The binder covers a patch of methionine--tRNA ligase from Candidatus Roizmanbacteria made of two segments that lie far apart in sequence. One is a loop carrying both acidic and basic side chains. The other is a short stretch of strand that runs into a loop of small residues.

The target sequence is: MDKNTIGFKDFEKLDLRIGEVKDATPVEGSRKLMMLTVDFGTYREPATILAGILEIYNKEDVVGKKFIFVANLEPKEMAGALSNGMMLAADVENEPFLLEVPQKLANGSQVC

The starting design, a 64-residue helical minibinder, is: SSELELLASNIRSVLAKGDAKEEATRKRLERLLAEVEAYMANPGADSSAVIEETMDVLDDVWAR

Backbone model:
Amino acid sequence: MDKNTIGFKDFEKLDLRIGEVKDATPVEGSRKLMMLTVDFGTYREPATILAGILEIYNKEDVVGKKFIFVANLEPKEMAGALSNGMMLAADVENEPFLLEVPQKLANGSQVC
Amino acid sequence: SSELELLASNIRSVLAKGDAKEEATRKRLERLLAEVEAYMANPGADSSAVIEETMDVLDDVWAR
Repeated sequence: MDKNTIGFKDFEKLDLRIGEVKDATPVEGSRKLMMLTVDFGTYREPATILAGILEIYNKEDVVGKKFIFVANLEPKEMAGALSNGMMLAADVENEPFLLEVPQKLANGSQVC
Repeated sequence: SSELELLASNIRSVLAKGDAKEEATRKRLERLLAEVEAYMANPGADSSAVIEETMDVLDDVWAR
């Protein structure tokens, strides 16, 4: 089903930020979830964000790398842990593929 | 805690929060909860198939 057309006001509701993954651990009780510690520089305190990437990616694939996150989602409990955001990824045939951004981008930079 | 106990706790959390939006998924999780609890009462039985299915369903619920 196609999504409806939105106005720029709807897009402005998203707080999209560059974040650096500082740590990543598999979540017990899940085969897909990885718990990320994400650094947003001076923009906000580091956040715990859960991402369903474990089937394709391990810790060494993501730690030290930078990605785009939605930083203003309401917290969501998954597998007994609280996720405070969402990592953006391409969904190809129900599998997530990560969209790494250049290292030169400062943590916490706005994406628009 | 044991793997079965963790899965039962996760099923209960998902059901209580309404995170399983579809009726079919909710009913499947209710069945899986009963099965997981039955295997907790019988630690000698092979629970690997129930564990695998439970993880698949929960991960699908948590995937966006």

All structures and changes in binding described here come from computational prediction, and none has been measured at the bench.

The binder presents its first and third helices to the target. From the first, L6 rests against target E28, N10 against A79, and K17 forms a salt bridge with E77. From the third, M55 lies over target G29 and R31, while D56 and D60 pair with R31 and K32. Binder D59 hydrogen-bonds to target S30 and the backbone of R31 and K32, and W62 lies against L33, M78 and A79. Each candidate is made from the best design so far, the incumbent, and compared with it.

The first candidate, N10->I/W62->I, is predicted to bind far worse. No reliable bound arrangement emerges, so its contacts cannot be read. Isoleucine is much smaller than tryptophan and may be unable to span target L33, M78 and A79, but the loss cannot be divided between the two substitutions.

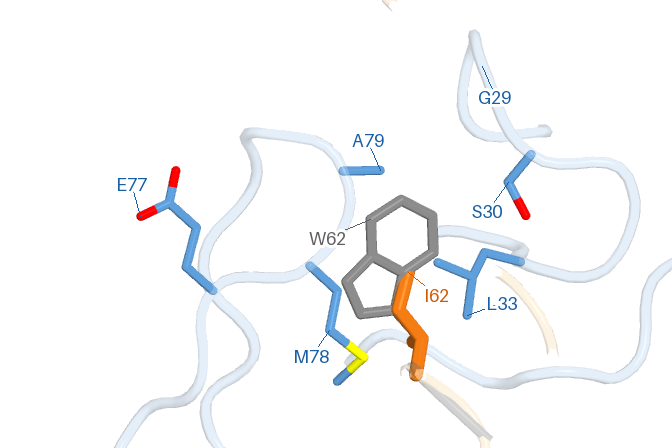
W62->I, laid onto the earlier design's pose near L33, M78 and A79, with the old side chain gray, the new one orange and target residues blue. Here and below, any dashes link polar atoms that lie close in one sampled model; the discussion ignores those that don't recur across predictions.

With D59->N, predicted affinity is far lower, and again the binder cannot be placed with confidence. Asparagine keeps the size of aspartate but trades a charged oxygen for an amide NH2. The hydrogen bonds to target S30 and the neighboring backbone probably depend on a full carboxylate, a strong acceptor that also suits this basic loop.

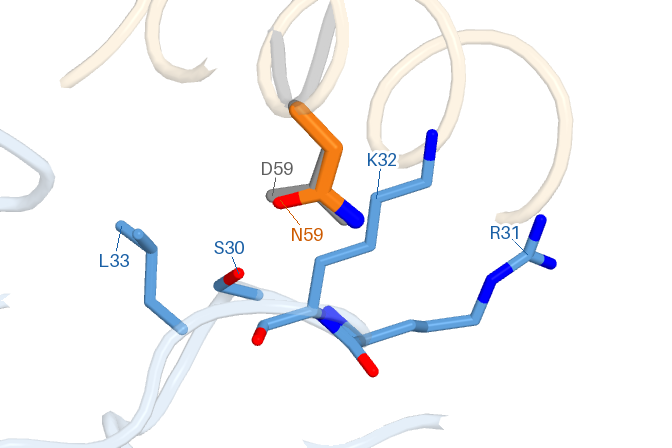
D59->N, laid onto the earlier design's pose beside target S30, R31 and K32.

M55->Q is predicted to bind worse. Methionine covers both G29 and R31 of the target, whereas glutamine keeps only R31. Glycine leaves the backbone exposed, and a polar amide seems a poorer cover for it than a nonpolar chain.

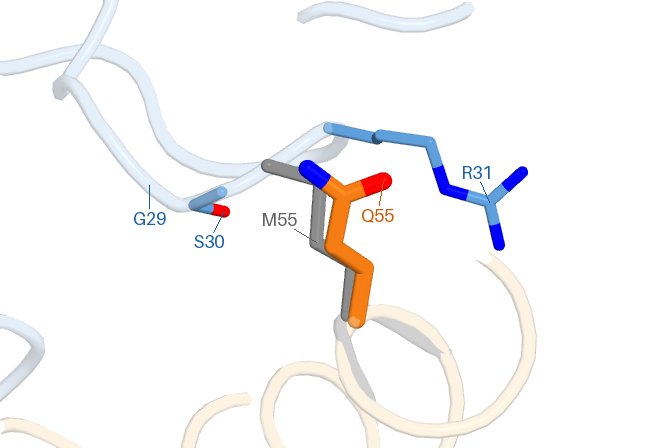
M55->Q beside target G29, S30 and R31.

Predicted affinity also falls with L6->V/N10->S. Valine still meets target E28, but serine only grazes A79 and G80. Elsewhere, binder L7 gains contact with G29 and K17 no longer leans on E77. Shortening both side chains may shift the first helix, though neither can be blamed alone.

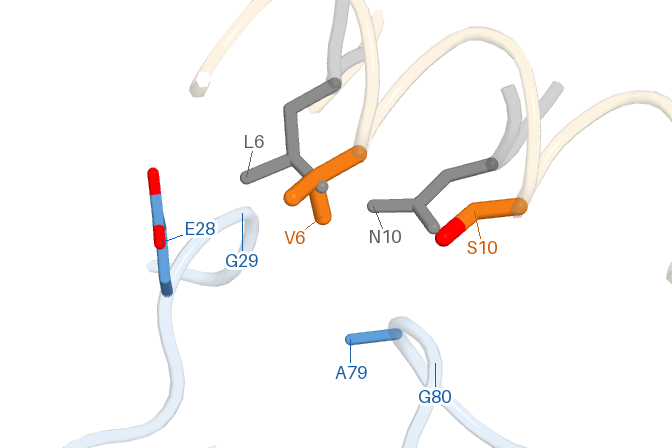
L6->V/N10->S with target E28, G29, A79 and G80.

K17->N/R64->Q is predicted to bind better. The salt bridge to target E77 gives way to a hydrogen bond from N17, and binder S13 now hydrogen-bonds to E77 too. Q64 brushes target K76, where arginine had no lasting partner. Short polar groups may suit E77, or shedding positive charge may help near a lysine-rich surface, but the two substitutions are not separated. Both pass into the new incumbent.

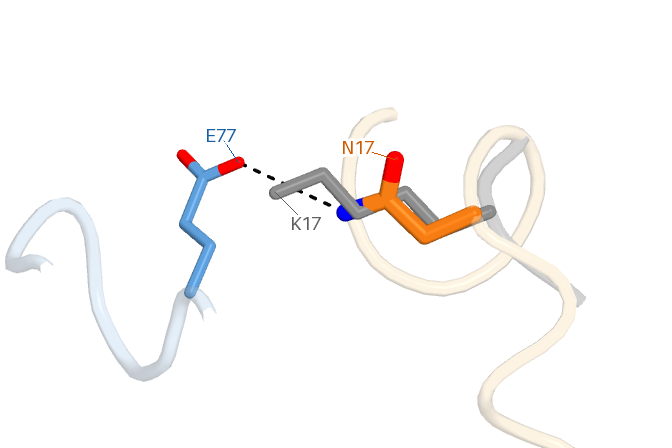
K17->N beside target E77.

For D56->M/D60->E, predicted affinity is lower. The aspartates form salt bridges with target R31 and K32, and neither replacement holds a consistent contact. Methionine has no charge to offer, while glutamate keeps the charge but apparently places it less well. Either loss could account for the result.

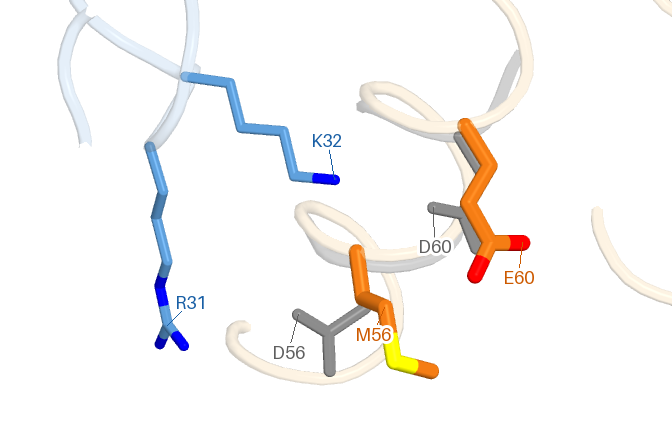
D56->M/D60->E with target R31 and K32.

The candidate N10->L/D60->K is predicted to bind far worse, and yields no trustworthy complex. Lysine puts a positive charge where aspartate paired with target K32, so repulsion is plausible. Leucine also changes the surface offered to A79, and its share of the damage is unknown.

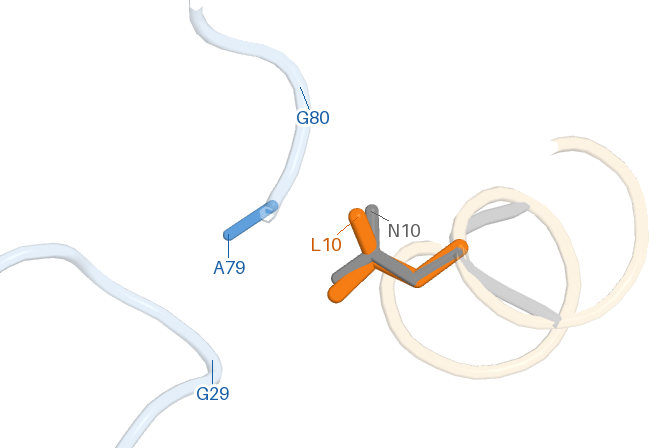
N10->L, laid onto the earlier design's pose near target G29, A79 and G80.

N10->R, on its own, lowers predicted affinity. Arginine keeps the contact with target A79 and adds hydrogen bonds to the backbone of E28 and A79, so the contacts do not explain the decline. Immobilizing and desolvating a long charged side chain may cost more than those bonds return.

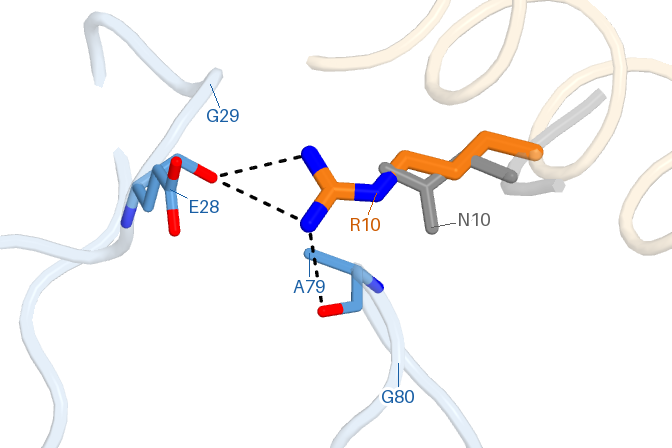
N10->R among target E28, G29, A79 and G80.

With L6->P, the design is predicted to bind much worse. Leucine sits against target E28, which proline hardly reaches. Proline also lacks the backbone NH that a helix uses for hydrogen bonding, so it may distort the first helix as well as shrink the contact.

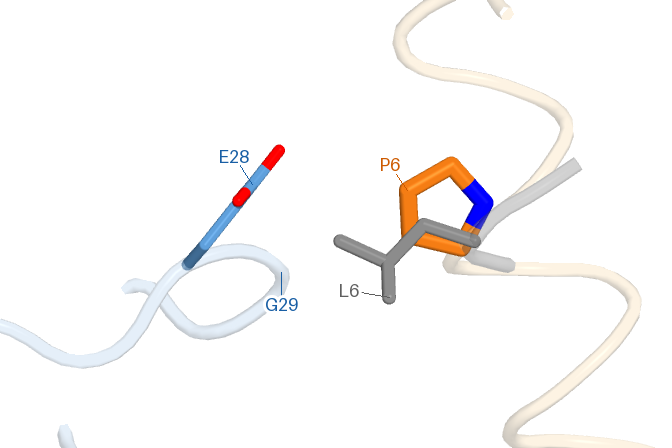
L6->P near target E28 and G29.

E52->D raises predicted affinity. Glutamate only skims target R31, but aspartate forms a salt bridge with it, and binder L6 gains contact with G29. Since the charge is unchanged, the benefit likely comes from geometry, with the shorter chain holding its carboxylate where the arginine can meet it. D52 joins the incumbent.

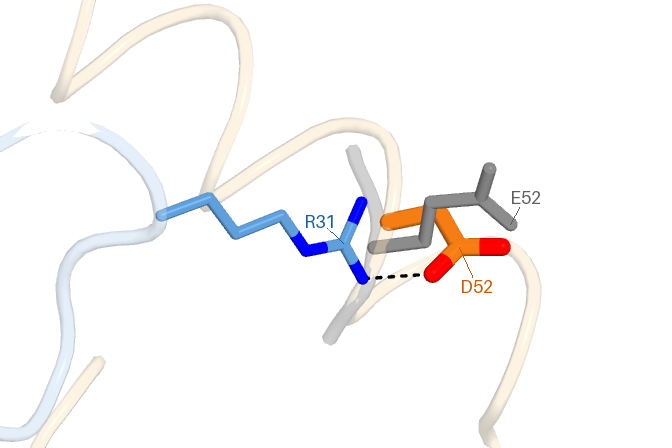
E52->D beside target R31.

Predicted affinity drops sharply with W62->F. Phenylalanine still lies against target L33, M78 and A79, although binder L6 loses G29. So modest a change in contacts hardly explains so large a fall. The ring is smaller than tryptophan's and has no polar group, and either difference may matter.

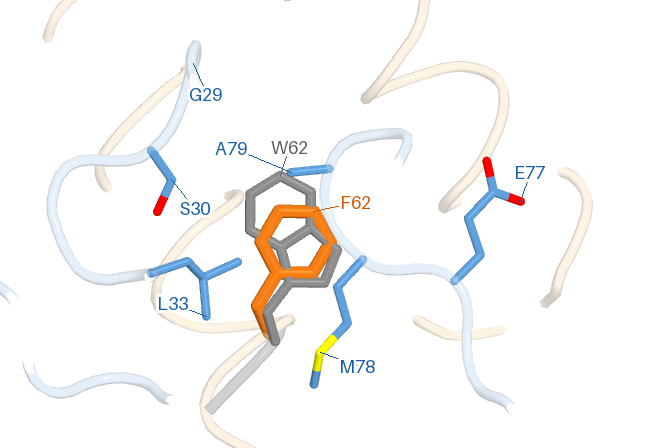
W62->F against target L33, M78 and A79.

D19->E is predicted to bind worse. In the incumbent, D19 reaches from a binder loop to form a salt bridge with target K76. Glutamate makes only glancing contact with K76 and E77, and the design also loses the contact of L6 with G29 and the hydrogen bond from N17 to E77. The extra methylene appears to misplace the charge and unsettle the first helix.

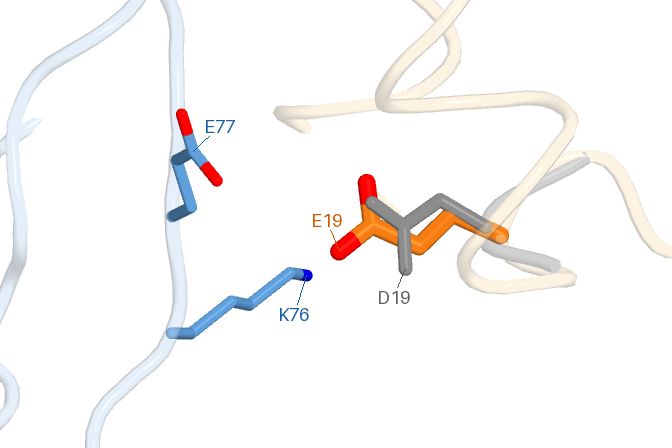
D19->E near target K76 and E77.

For S13->D/D19->L, predicted affinity is much lower. Serine's hydrogen bond to target E77 is replaced by two negative charges in close company. Leucine can rest against K76 but cannot form a salt bridge with it. Both changes look unfavorable, and their separate effects are unknown.

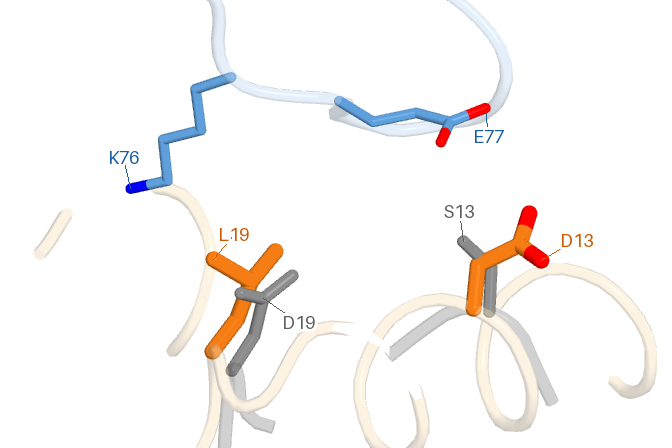
S13->D/D19->L with target K76 and E77.

L6->R is predicted to weaken binding. Arginine stays against target E28 and adds a salt bridge to it, but gives up G29, and binder N17 loses its hydrogen bond to E77. An exposed ion pair seems to be worth less here than the close fit of leucine.

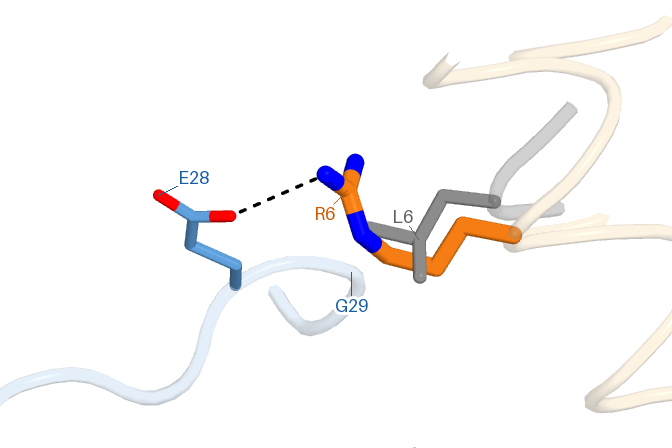
L6->R beside target E28 and G29.

The candidate L6->F is predicted to bind far worse. The ring leaves target E28 and G29 for A79, and the hydrogen bond from binder N17 to E77 is again lost. Taken with the other substitutions at position 6, this suggests that leucine's shape matters and that hydrophobicity alone is not enough.

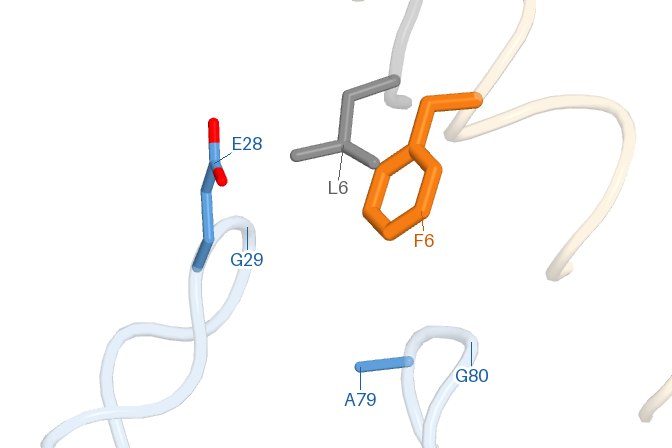
L6->F among target E28, G29, A79 and G80.

With M55->Y, predicted affinity is higher. Tyrosine covers the same target residues that methionine does in the incumbent, G29, S30 and R31, while binder S13 loses its hydrogen bond to E77. The contacts thus give no direct reason for the gain. A broad ring with a polar tip may fit this loop better than flexible methionine or glutamine. Y55 is carried forward.

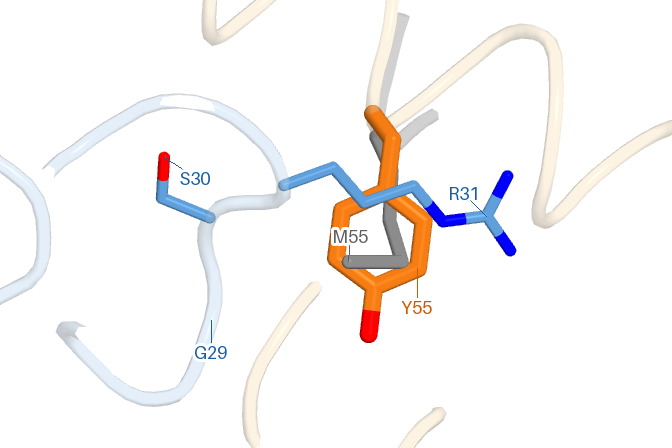
M55->Y over target G29, S30 and R31.

W62->Y leaves predicted affinity about the same. Tyrosine keeps target L33, M78 and A79, loses the contact that tryptophan now makes with S30, and adds a hydrogen bond to the backbone of A79. That bond may make up for the smaller ring, something phenylalanine cannot do. The incumbent retains W62.

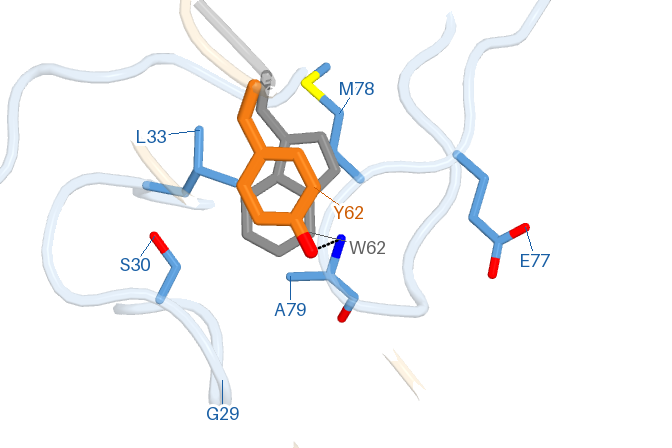
W62->Y with target S30, L33, M78 and A79.

Y55->F is predicted to bind worse. Phenylalanine lies on target G29, S30 and R31 just as tyrosine does, and binder S13 even regains its hydrogen bond to E77. The comparison points to the tyrosine hydroxyl, although no specific partner for it is seen. It may simply make the ring better suited to a polar, partly exposed site.

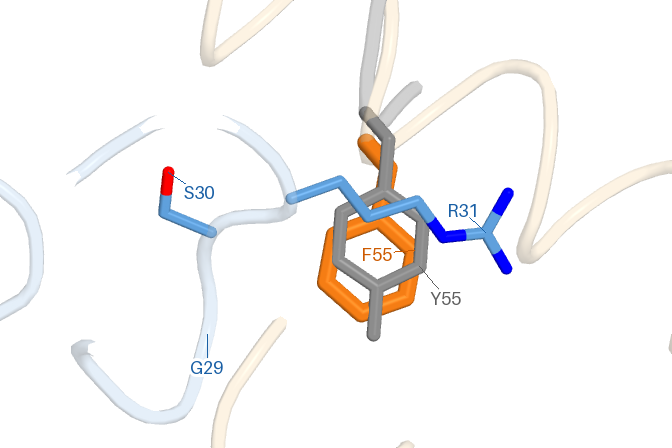
Y55->F over target G29, S30 and R31.

For D59->Y, predicted affinity is far lower, and no dependable complex is obtained. In the incumbent, aspartate hydrogen-bonds to target S30 and the backbone of R31 while nestling against K32. Tyrosine removes the carboxylate and adds bulk. Because asparagine, which matches aspartate in size, also fares badly, loss of the carboxylate is the simplest shared explanation.

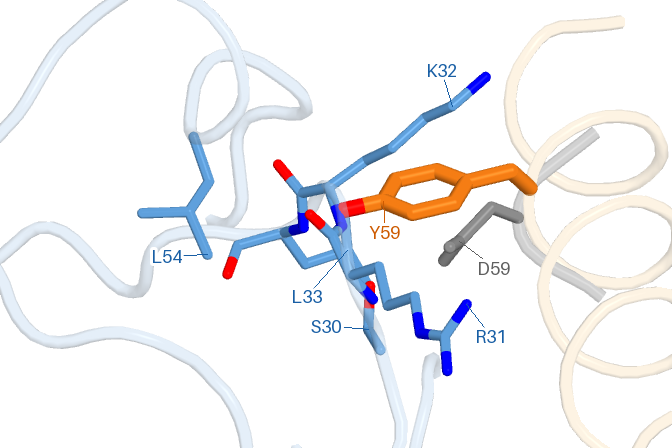
D59->Y, laid onto the earlier design's pose near target S30, R31, K32 and L33.

The best design overall carries K17->N/E52->D/M55->Y/R64->Q. It is predicted to bind far better than the starting design, and its interface is modelled with confidence.

Its sequence is: SSELELLASNIRSVLANGDAKEEATRKRLERLLAEVEAYMANPGADSSAVIDETYDVLDDVWAQ

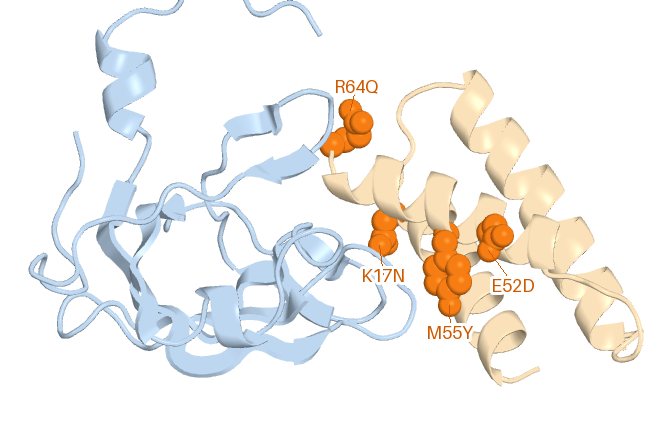
The final complex, with the target pale blue, the binder pale orange and the side chains that differ from the start as orange spheres.

The predictions favor a binder that grips the target's G29 to K32 loop with short acidic side chains. Binder D59 appears central, with its carboxylate against S30 and the adjoining backbone, and neither an amide nor an aromatic ring replaces it. D52 pairs with target R31 and D60 with K32, and a little farther off D19 is preferred near K76. Length matters as well as charge, since aspartate outperforms glutamate at both 52 and 19. Position 60 is changed only alongside other substitutions, so the case for it is less direct.

Around these charges, the predictions favor aromatic side chains that carry a polar group: tyrosine at binder position 55, over target G29 to R31, and tryptophan or tyrosine at 62, against L33, M78 and A79. On the first helix, leucine at 6 fits E28 and G29 best among the residues tried, and no candidate that replaces N10 beside A79 improves on it. N17 and Q64 are favored as a pair.

The changes to avoid, by the same predictions, are phenylalanine at binder positions 6, 55 or 62, proline at 6, and arginine at 6 or 10, even though it adds polar contacts. Like charges facing target K32 or E77 are probably also best avoided.